Side-chain replacements in a minibinder for a Saccharomonospora DUF1918 protein

The target was a DUF1918 domain-containing protein from Saccharomonospora: MSKSANQIVVGDRITYLAGTPVGMEKLFRNGKVVAFPISDPYTSVLWFPTRPDDADDETEPVWVRHDKVVDVVPAN

The starting design was a minibinder of 69 residues: MLIVPLGKYIVFIESFFDKGEPVAELRLMDENGVFVLTARHSDKERPASDDKKTRMARALVRYYEEEFQ

Here is the predicted structure of the unmutated complex.
Amino acid sequence: MSKSANQIVVGDRITYLAGTPVGMEKLFRNGKVVAFPISDPYTSVLWFPTRPDDADDETEPVWVRHDKVVDVVPAN
Amino acid sequence: MLIVPLGKYIVFIESFFDKGEPVAELRLMDENGVFVLTARHSDKERPASDDKKTRMARALVRYYEEEFQ
């Protein structure tokens, strides 16, 4: 089972469904949560700013909706 | 191979190595026996566990229903 949303913290690595894949290899991506998540105050939907593993350090994080996360590897 | 029945869909998951990296390939079959979507996951450090594969299969079905139905 995946961690709940309030157990995903900065530094954790996640596997997530990328939404609009360019190709088959990109539909499930791995990345690292790089900052505090943002919660929509109406829906409580959480969004995680994530640097994909195959992006360089200067690429802007992508925002991952919590329900697209399929796995979490804690930082420690 | 892992087979994950999910309502009217079945997801077939083949695990193999590609260029030394563990890969899970998920194939979604609809109720008519037609393969309608394929996805891959790779992670150099960790092969996907069966639990992770099952979560990916559920996410794939949800994605297909949201985007193509």
């Amino acid at each position: 089972m995946s961690k709940s949303a309030n157990q995903i913290v900065v530094g954790d690595r996640i596997t997530y469904l990328a939404g609009t894949p360019v190709g088959m290899e990109k539909l499930f991506r791995n990345g690292k949560v790089v900052a505090f998540p943002i919660s929509d105050p109406y829906t409580s939907v959480l969004w995680f700013p994530t640097r994909p593993d195959d992006a360089d350090d200067e690429t802007e994080p992508v925002w991952v909706r919590h329900d697209k996360v399929v796995d979490v590897v804690p930082a420690n | 191979m892992l087979i994950v029945p999910l309502g009217k869909y079945i997801v077939f998951i083949e695990s193999f190595f590609d260029k030394g990296e563990p890969v899970a390939e998920l194939r979604l079959m609809d109720e008519n026996g037609v393969f309608v979507l394929t996805a891959r996951h790779s992670d150099k450090e960790r092969p996907a566990s069966d639990d992770k594969k099952t979560r990916m299969a559920r996410a794939l079905v949800r994605y297909y229903e949201e985007e193509f139905q």

The site lay mostly on the target's strands, where the nonpolar Leu17, Leu27, Phe28 and Val70 sat among the polar Thr15 and Asn30 and the charged Arg65, Asp67, Lys68 and Asp71. The binder's fourth strand brought Ala39, His41 and Ser42 alongside target residues 27 to 30, while its helix presented Lys52, Arg55, Met56, Ala59, Arg62, Tyr63 and Glu66.

All structures and binding outcomes described here came from computational prediction, not from measurement. Each variant was built on the best design so far, called the reference, and compared with it. Replacements always refer to the binder.

The first variant combined P22F, V34T, R40E and R58K. Arg40, on the fourth strand, only grazed target Met24, Glu25 and Phe28, and the other three residues had no lasting contact. This variant was predicted to bind better and became the reference. Glu40 lay loosely against target residues 25 to 28, and binder Ser42 gained a hydrogen bond to target Lys26. A negative charge may have suited that lysine better than a positive one, though no single replacement could be credited.

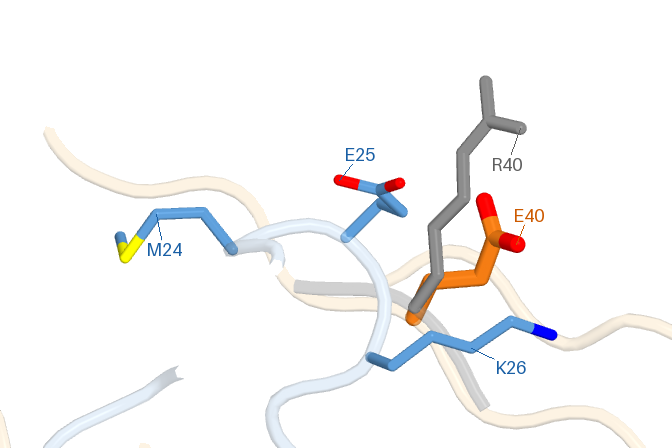
R40E, with the old side chain in gray, the new one in orange, and target Met24, Glu25 and Lys26 in blue. These views use one predicted model apiece and draw its polar contacts as dashes; a bond that most other predictions lack is treated as absent in the text.

E14D shortened an acidic side chain on the second strand that had no regular partner on the target. Predicted binding was essentially unchanged, so the reference stayed. The aspartate kept the charge and likewise stayed clear of the target.

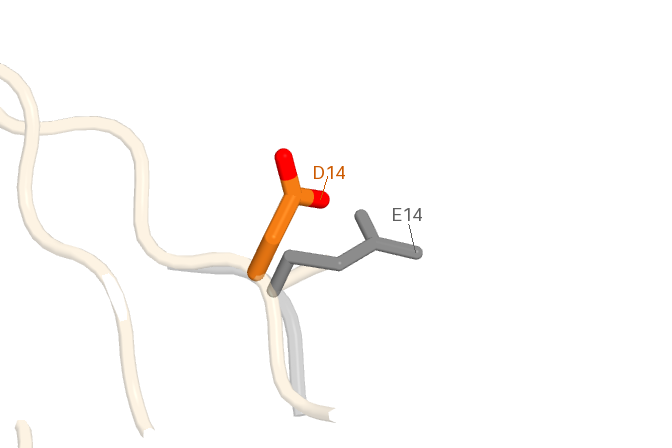
E14D, with no target residue near enough to show.

Next came D43G and R55K. Asp43, on the fourth strand, had brushed target Arg13 and Asn30. Arg55, in the helix, had rested against target Val70, hydrogen-bonded to its backbone and formed a salt bridge with Asp71. The pair was predicted to destabilize the complex and was dropped. The binder could no longer be placed reliably. Lysine may have been unable to match arginine's spread of hydrogen bonds, or glycine may have loosened the strand.

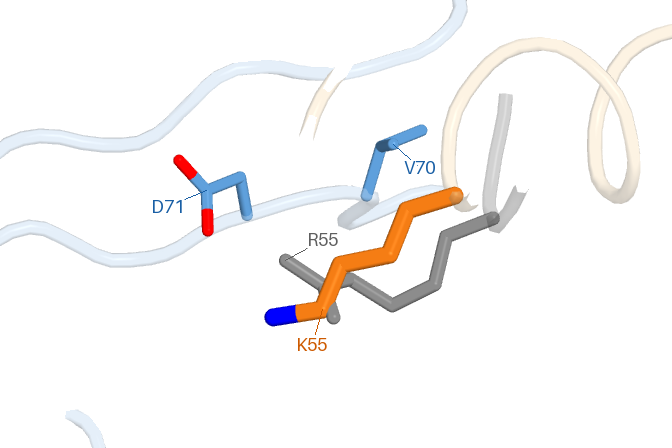
R55K beside target Val70 and Asp71.

R27E reversed a charge on the third strand, where Arg27 had made no persistent contact with the target. It was predicted to boost binding and was kept. Glu27 did not engage the target either, although binder His41 now leaned on target Thr15. The benefit was presumably indirect, perhaps through a change in the sheet's charge balance.

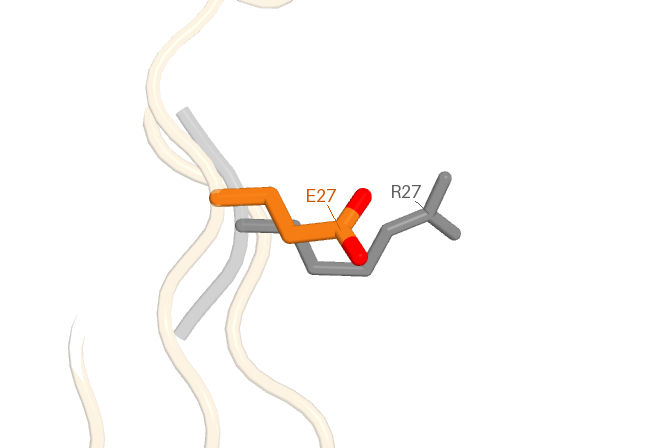
R27E, with no target residue in close range.

Another variant paired E40S with E66Q. In the reference, Glu40 lay against target Lys26 and shared a backbone hydrogen bond with Phe28, while the helix's Glu66 formed a salt bridge with target Lys68. The variant was predicted to bind worse and was set aside. Ser40 kept the backbone pairing and bonded to the backbone of target Glu25, but Gln66 hardly reached target Lys68. Removing negative charges near these lysines was a plausible cost.

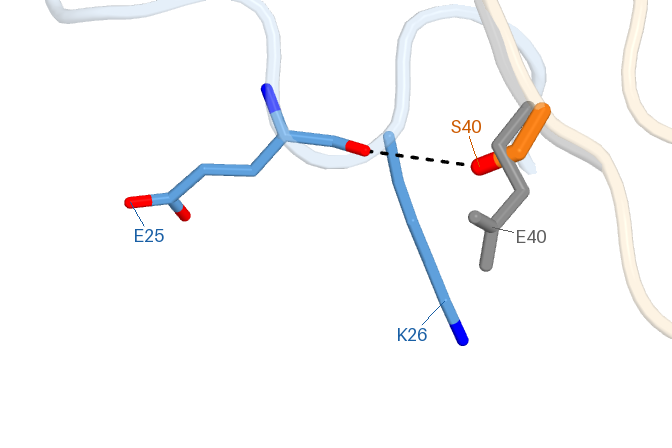
E40S near target Glu25 and Lys26.

K52Y and M56L changed neighboring turns of the helix. Lys52 had made a hydrogen bond to target Thr15 and a salt bridge with Asp71, and Met56 had nestled against target Phe28 and Val70. Together they were predicted to diminish binding sharply, and neither was kept. No dependable bound structure emerged. Tyrosine could not supply the positive charge, and branched leucine may have fitted less well than flexible methionine.

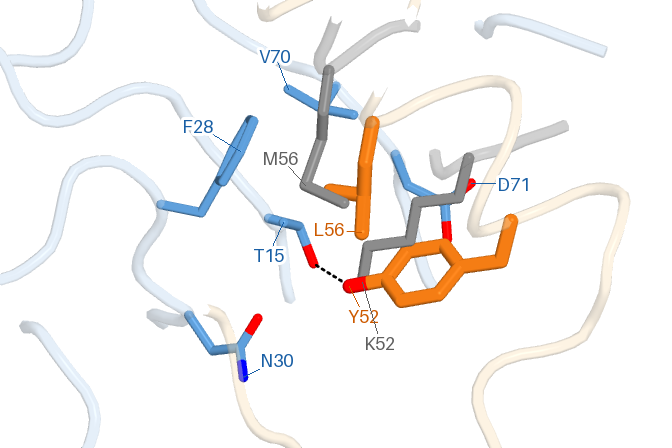
K52Y and M56L among target Thr15, Phe28, Asn30, Val70 and Asp71.

K52M and M56I revisited the same lysine by target Asp71 and the same methionine by target Phe28 and Val70. This variant was predicted to bind far worse than the reference and was discarded. Its placement was again uncertain. Even a slender side chain at position 52 did not rescue the pair, suggesting trouble from the missing charge, the branching at position 56, or both.

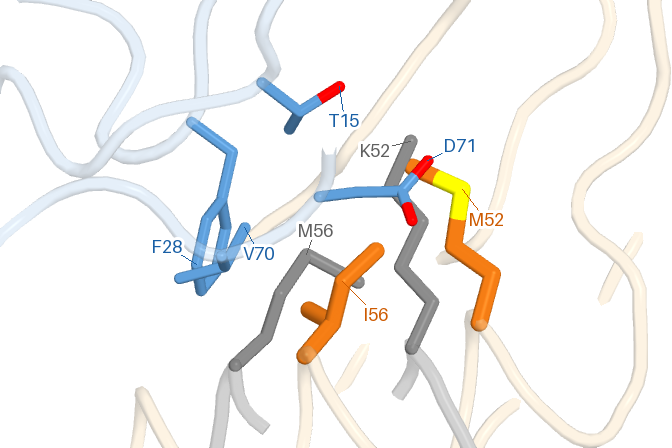
K52M and M56I with target Thr15, Phe28, Val70 and Asp71.

E21K, L26R, L37R and S42D all fell in the third and fourth strands. Binder Glu21 had formed a salt bridge with target Lys26, and binder Leu26 had touched target Phe28. Ser42 had hydrogen-bonded to target Lys26 and, through its backbone, Asn30, while Leu37 had no steady partner. The set was predicted to destabilize the complex severely and was abandoned. There was no trustworthy structure to inspect, but repulsion between the new Lys21 and target Lys26, or a charge beside Phe28, could have contributed.

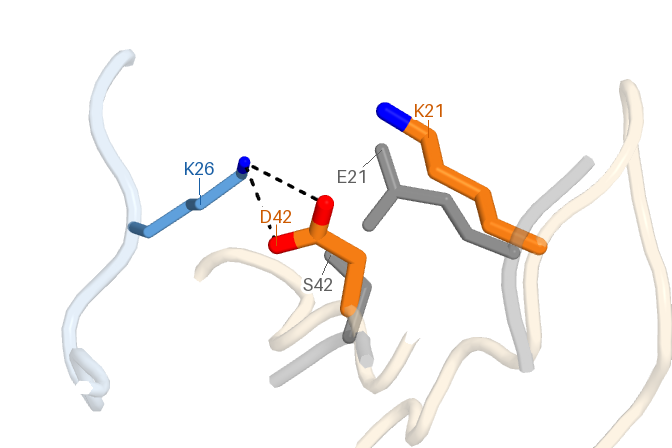
S42D and E21K around target Lys26.

S42Y and M56V replaced the serine that bonded to target Lys26 and Asn30 and the methionine that met target Phe28 and Val70. The result was predicted to bind much worse, leaving the reference in place. The binder found no well-defined position. Valine was probably too short to stand in for methionine and is less at home in a helix, but the bulky tyrosine could also have been responsible.

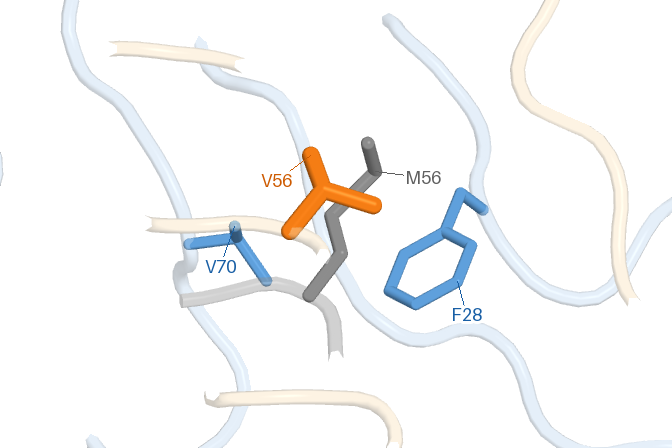
M56V facing target Phe28 and Val70.

P5E and I10T altered the first and second strands, at positions without sustained target contact. They were predicted to stabilize the complex, and both were carried forward. Neither new residue engaged the target, so contacts did not explain the gain. One possibility was a more regular sheet, since proline lacks the backbone hydrogen that strands use for pairing.

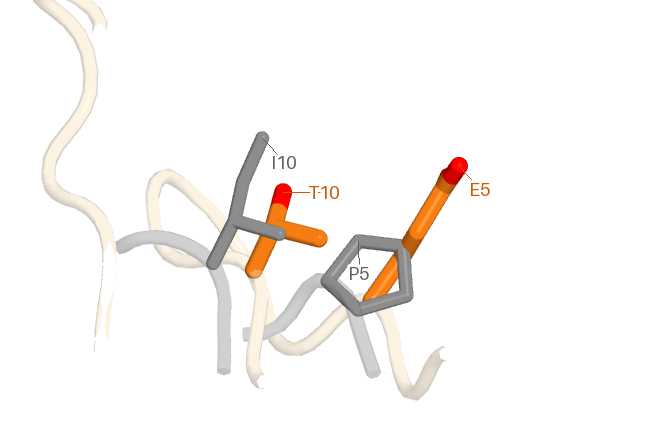
P5E and I10T, with no target residue close enough to draw.

The next variant carried D43N, R46E, K52R and Y63W. Asp43 had hydrogen-bonded to target Asn30, the loop residue Arg46 had skimmed target Val73, and Lys52 had held target Thr15 and Asp71. Tyr63, in the helix, had covered target Leu17 and Leu27. The combination was predicted to diminish binding greatly and was not adopted. Its bound arrangement was unresolved. The larger tryptophan or arginine may have crowded the helix face, but the four effects could not be separated.

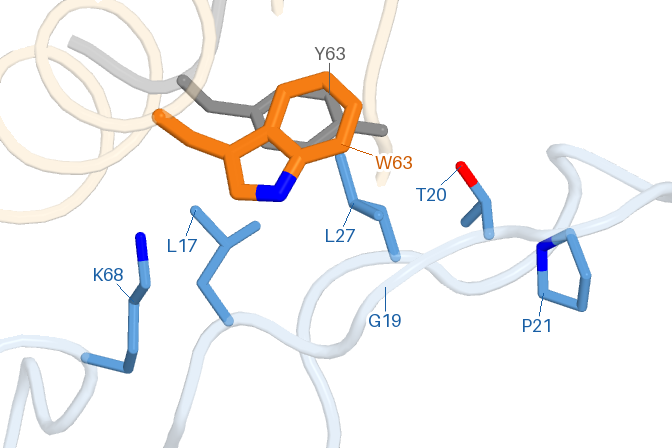
Y63W with target Leu17, Gly19, Thr20, Pro21, Leu27 and Lys68.

R62L and E66F made the far end of the helix more hydrophobic. Arg62 had bonded to the backbone of target Asp67, and Glu66 had paired with target Lys68. The variant was predicted to bind about as well as the reference, which was retained. Neither new side chain settled on the target, but binder Glu67 formed salt bridges with target Arg65 and Lys68, possibly making up for its neighbor.

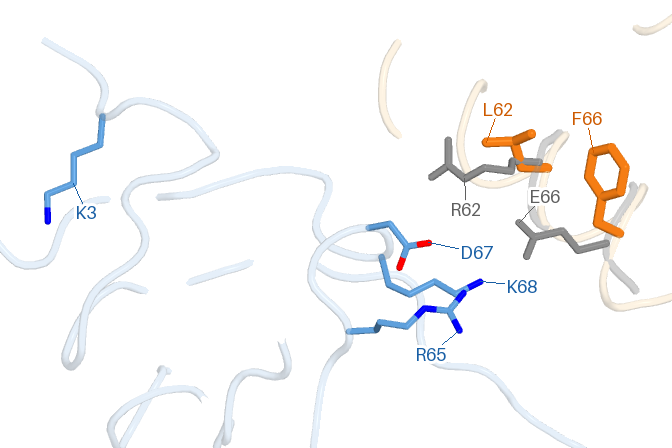
R62L and E66F near target Lys3, Arg65, Asp67 and Lys68.

A39L enlarged a fourth-strand alanine that sat against target Leu27 and Phe28. This single replacement was predicted to destabilize the complex heavily and was rejected. Leu39 still touched target Leu27 but no longer Phe28, and the backbone hydrogen bond between binder Glu40 and target Phe28 disappeared. The extra bulk probably wedged the strands apart.

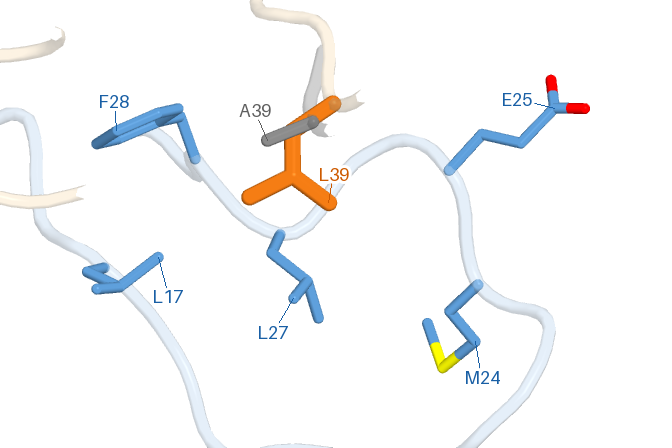
A39L among target Leu17, Met24, Glu25, Leu27 and Phe28.

D43S and R62D replaced residues that had hydrogen-bonded to target Asn30 and the backbone of target Asp67, respectively. They were predicted to leave binding much as it was and were not taken up. Ser43 made only glancing contact with target Asn30, and Asp62 had no regular partner, suggesting that neither original bond contributed much.

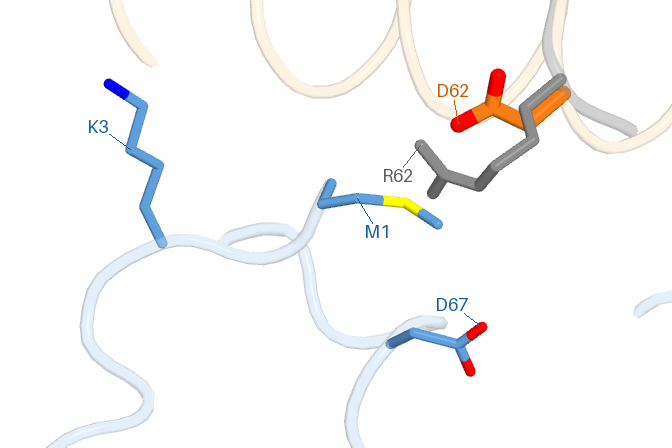
R62D with target Met1, Lys3 and Asp67.

E40H and Y63F followed. Glu40 had paired its backbone with those of target Glu25 and Phe28, and Tyr63 had lain across target Leu17 and Leu27. Predicted binding held about level, and the reference stood. Phe63 kept both leucine contacts and also met target Gly19, so the ring seemed to matter more than the hydroxyl. His40 touched the target only lightly, and binder Leu26 came away from target Phe28, with no evident net cost.

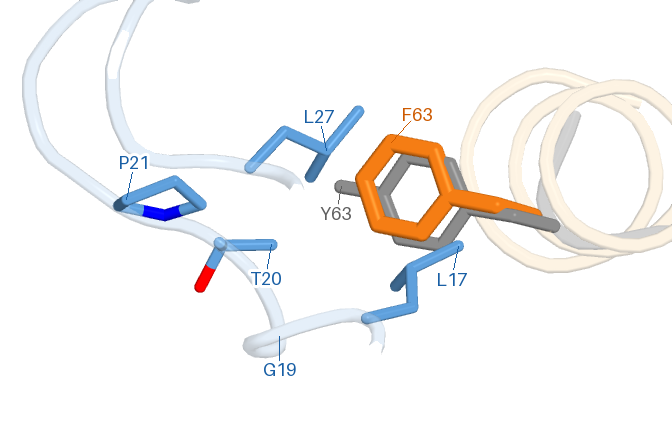
Y63F beside target Leu17, Gly19, Thr20, Pro21 and Leu27.

E40Q and K52L neutralized the glutamate next to target Glu25 and Phe28 and the lysine that linked target Thr15 and Asp71. The pair was predicted to diminish binding and was left behind. Gln40 kept the backbone bond to target Phe28 but not to Glu25. Leu52 lay against target Val70 and Asp71 without polar bonds, and binder His41 lost touch with target Thr15. The missing salt bridge was a likely contributor, though position 40 may have shared the blame.

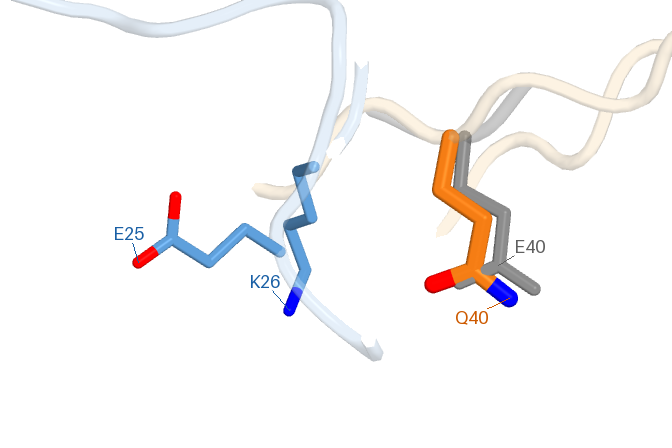
E40Q next to target Glu25 and Lys26.

H41S came with L60M. His41, on the fourth strand, had pressed against target Thr15 and Phe28 and hydrogen-bonded to Asn30, while the helix's Leu60 had just reached target Leu17, Leu27 and Phe28. This variant was predicted to bind worse and was not kept. Both new residues made only faint contact, and target Phe28 lost its packing with binder Leu26 and its backbone bond with binder Glu40. The histidine ring may have been helping to seat the strand.

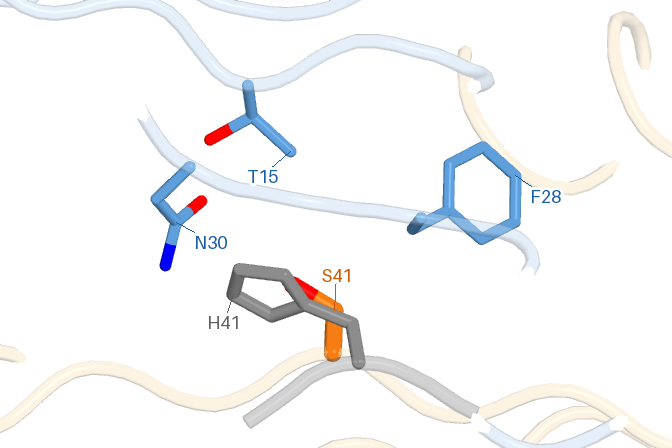
H41S with target Thr15, Phe28 and Asn30.

A39G and H41W shrank the alanine beside target Leu27 and Phe28 and enlarged the histidine that met target Thr15, Phe28 and Asn30. The pair was predicted to boost binding and became the reference. Trp41 lay against target Phe28 and hydrogen-bonded to Asn30, Gly39 made little contact, and binder Glu40 gained packing against target Lys26. Glycine may have allowed a closer approach while tryptophan offered a broader ring, but neither was tested alone.

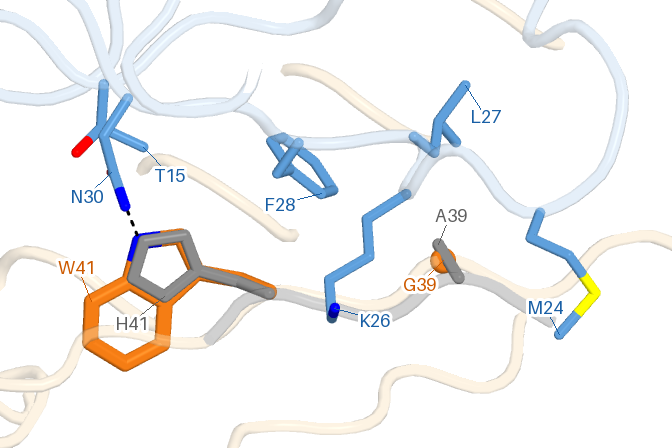
H41W and A39G among target Thr15, Met24, Lys26, Leu27, Phe28 and Asn30.

The best design overall carried P5E, I10T, P22F, R27E, V34T, A39G, R40E, H41W and R58K. It was predicted to bind far better than the start, with a confidently modelled interface. Its sequence was: MLIVELGKYTVFIESFFDKGEFVAELELMDENGTFVLTGEWSDKERPASDDKKTRMAKALVRYYEEEFQ

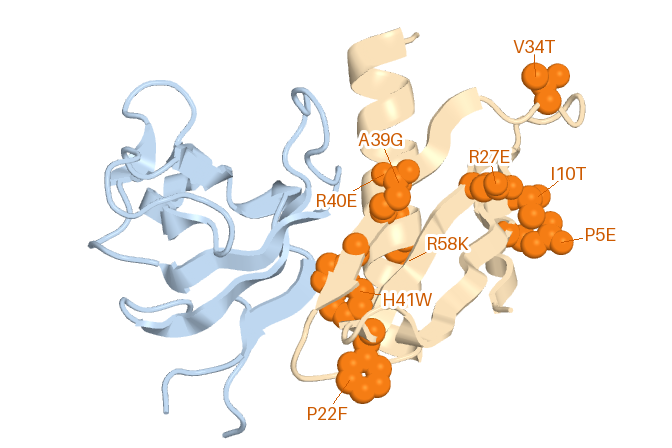
The final complex, with the target in pale blue, the binder in pale orange and side chains that differ from the start as orange spheres.

For this target, the predictions favored a binder strand paired closely with the backbone at target Phe28. That meant a very small residue at binder position 39 and, at 41, a ring able to cover target Phe28 and hydrogen-bond to Asn30. Glutamate at 40 and serine at 42 suited the area around target Lys26, although histidine at 40 was tolerated in one pairing.

On the helix, they favored Lys52 and Arg55 facing target Asp71, flexible Met56 against target Phe28 and Val70, and tyrosine or phenylalanine at 63 over target Leu17 and Leu27. An acidic residue at binder position 66 or 67 complemented target Arg65 and Lys68. Binder positions 43 and 62 appeared forgiving, and sheet positions outside the interface also offered predicted gains.

The clearest thing to avoid was bulk at position 39. The predictions also disfavored removing the charge at 52, putting a branched side chain at 56, enlarging 42 or losing the ring at 41, though each of those lessons came from variants with more than one replacement.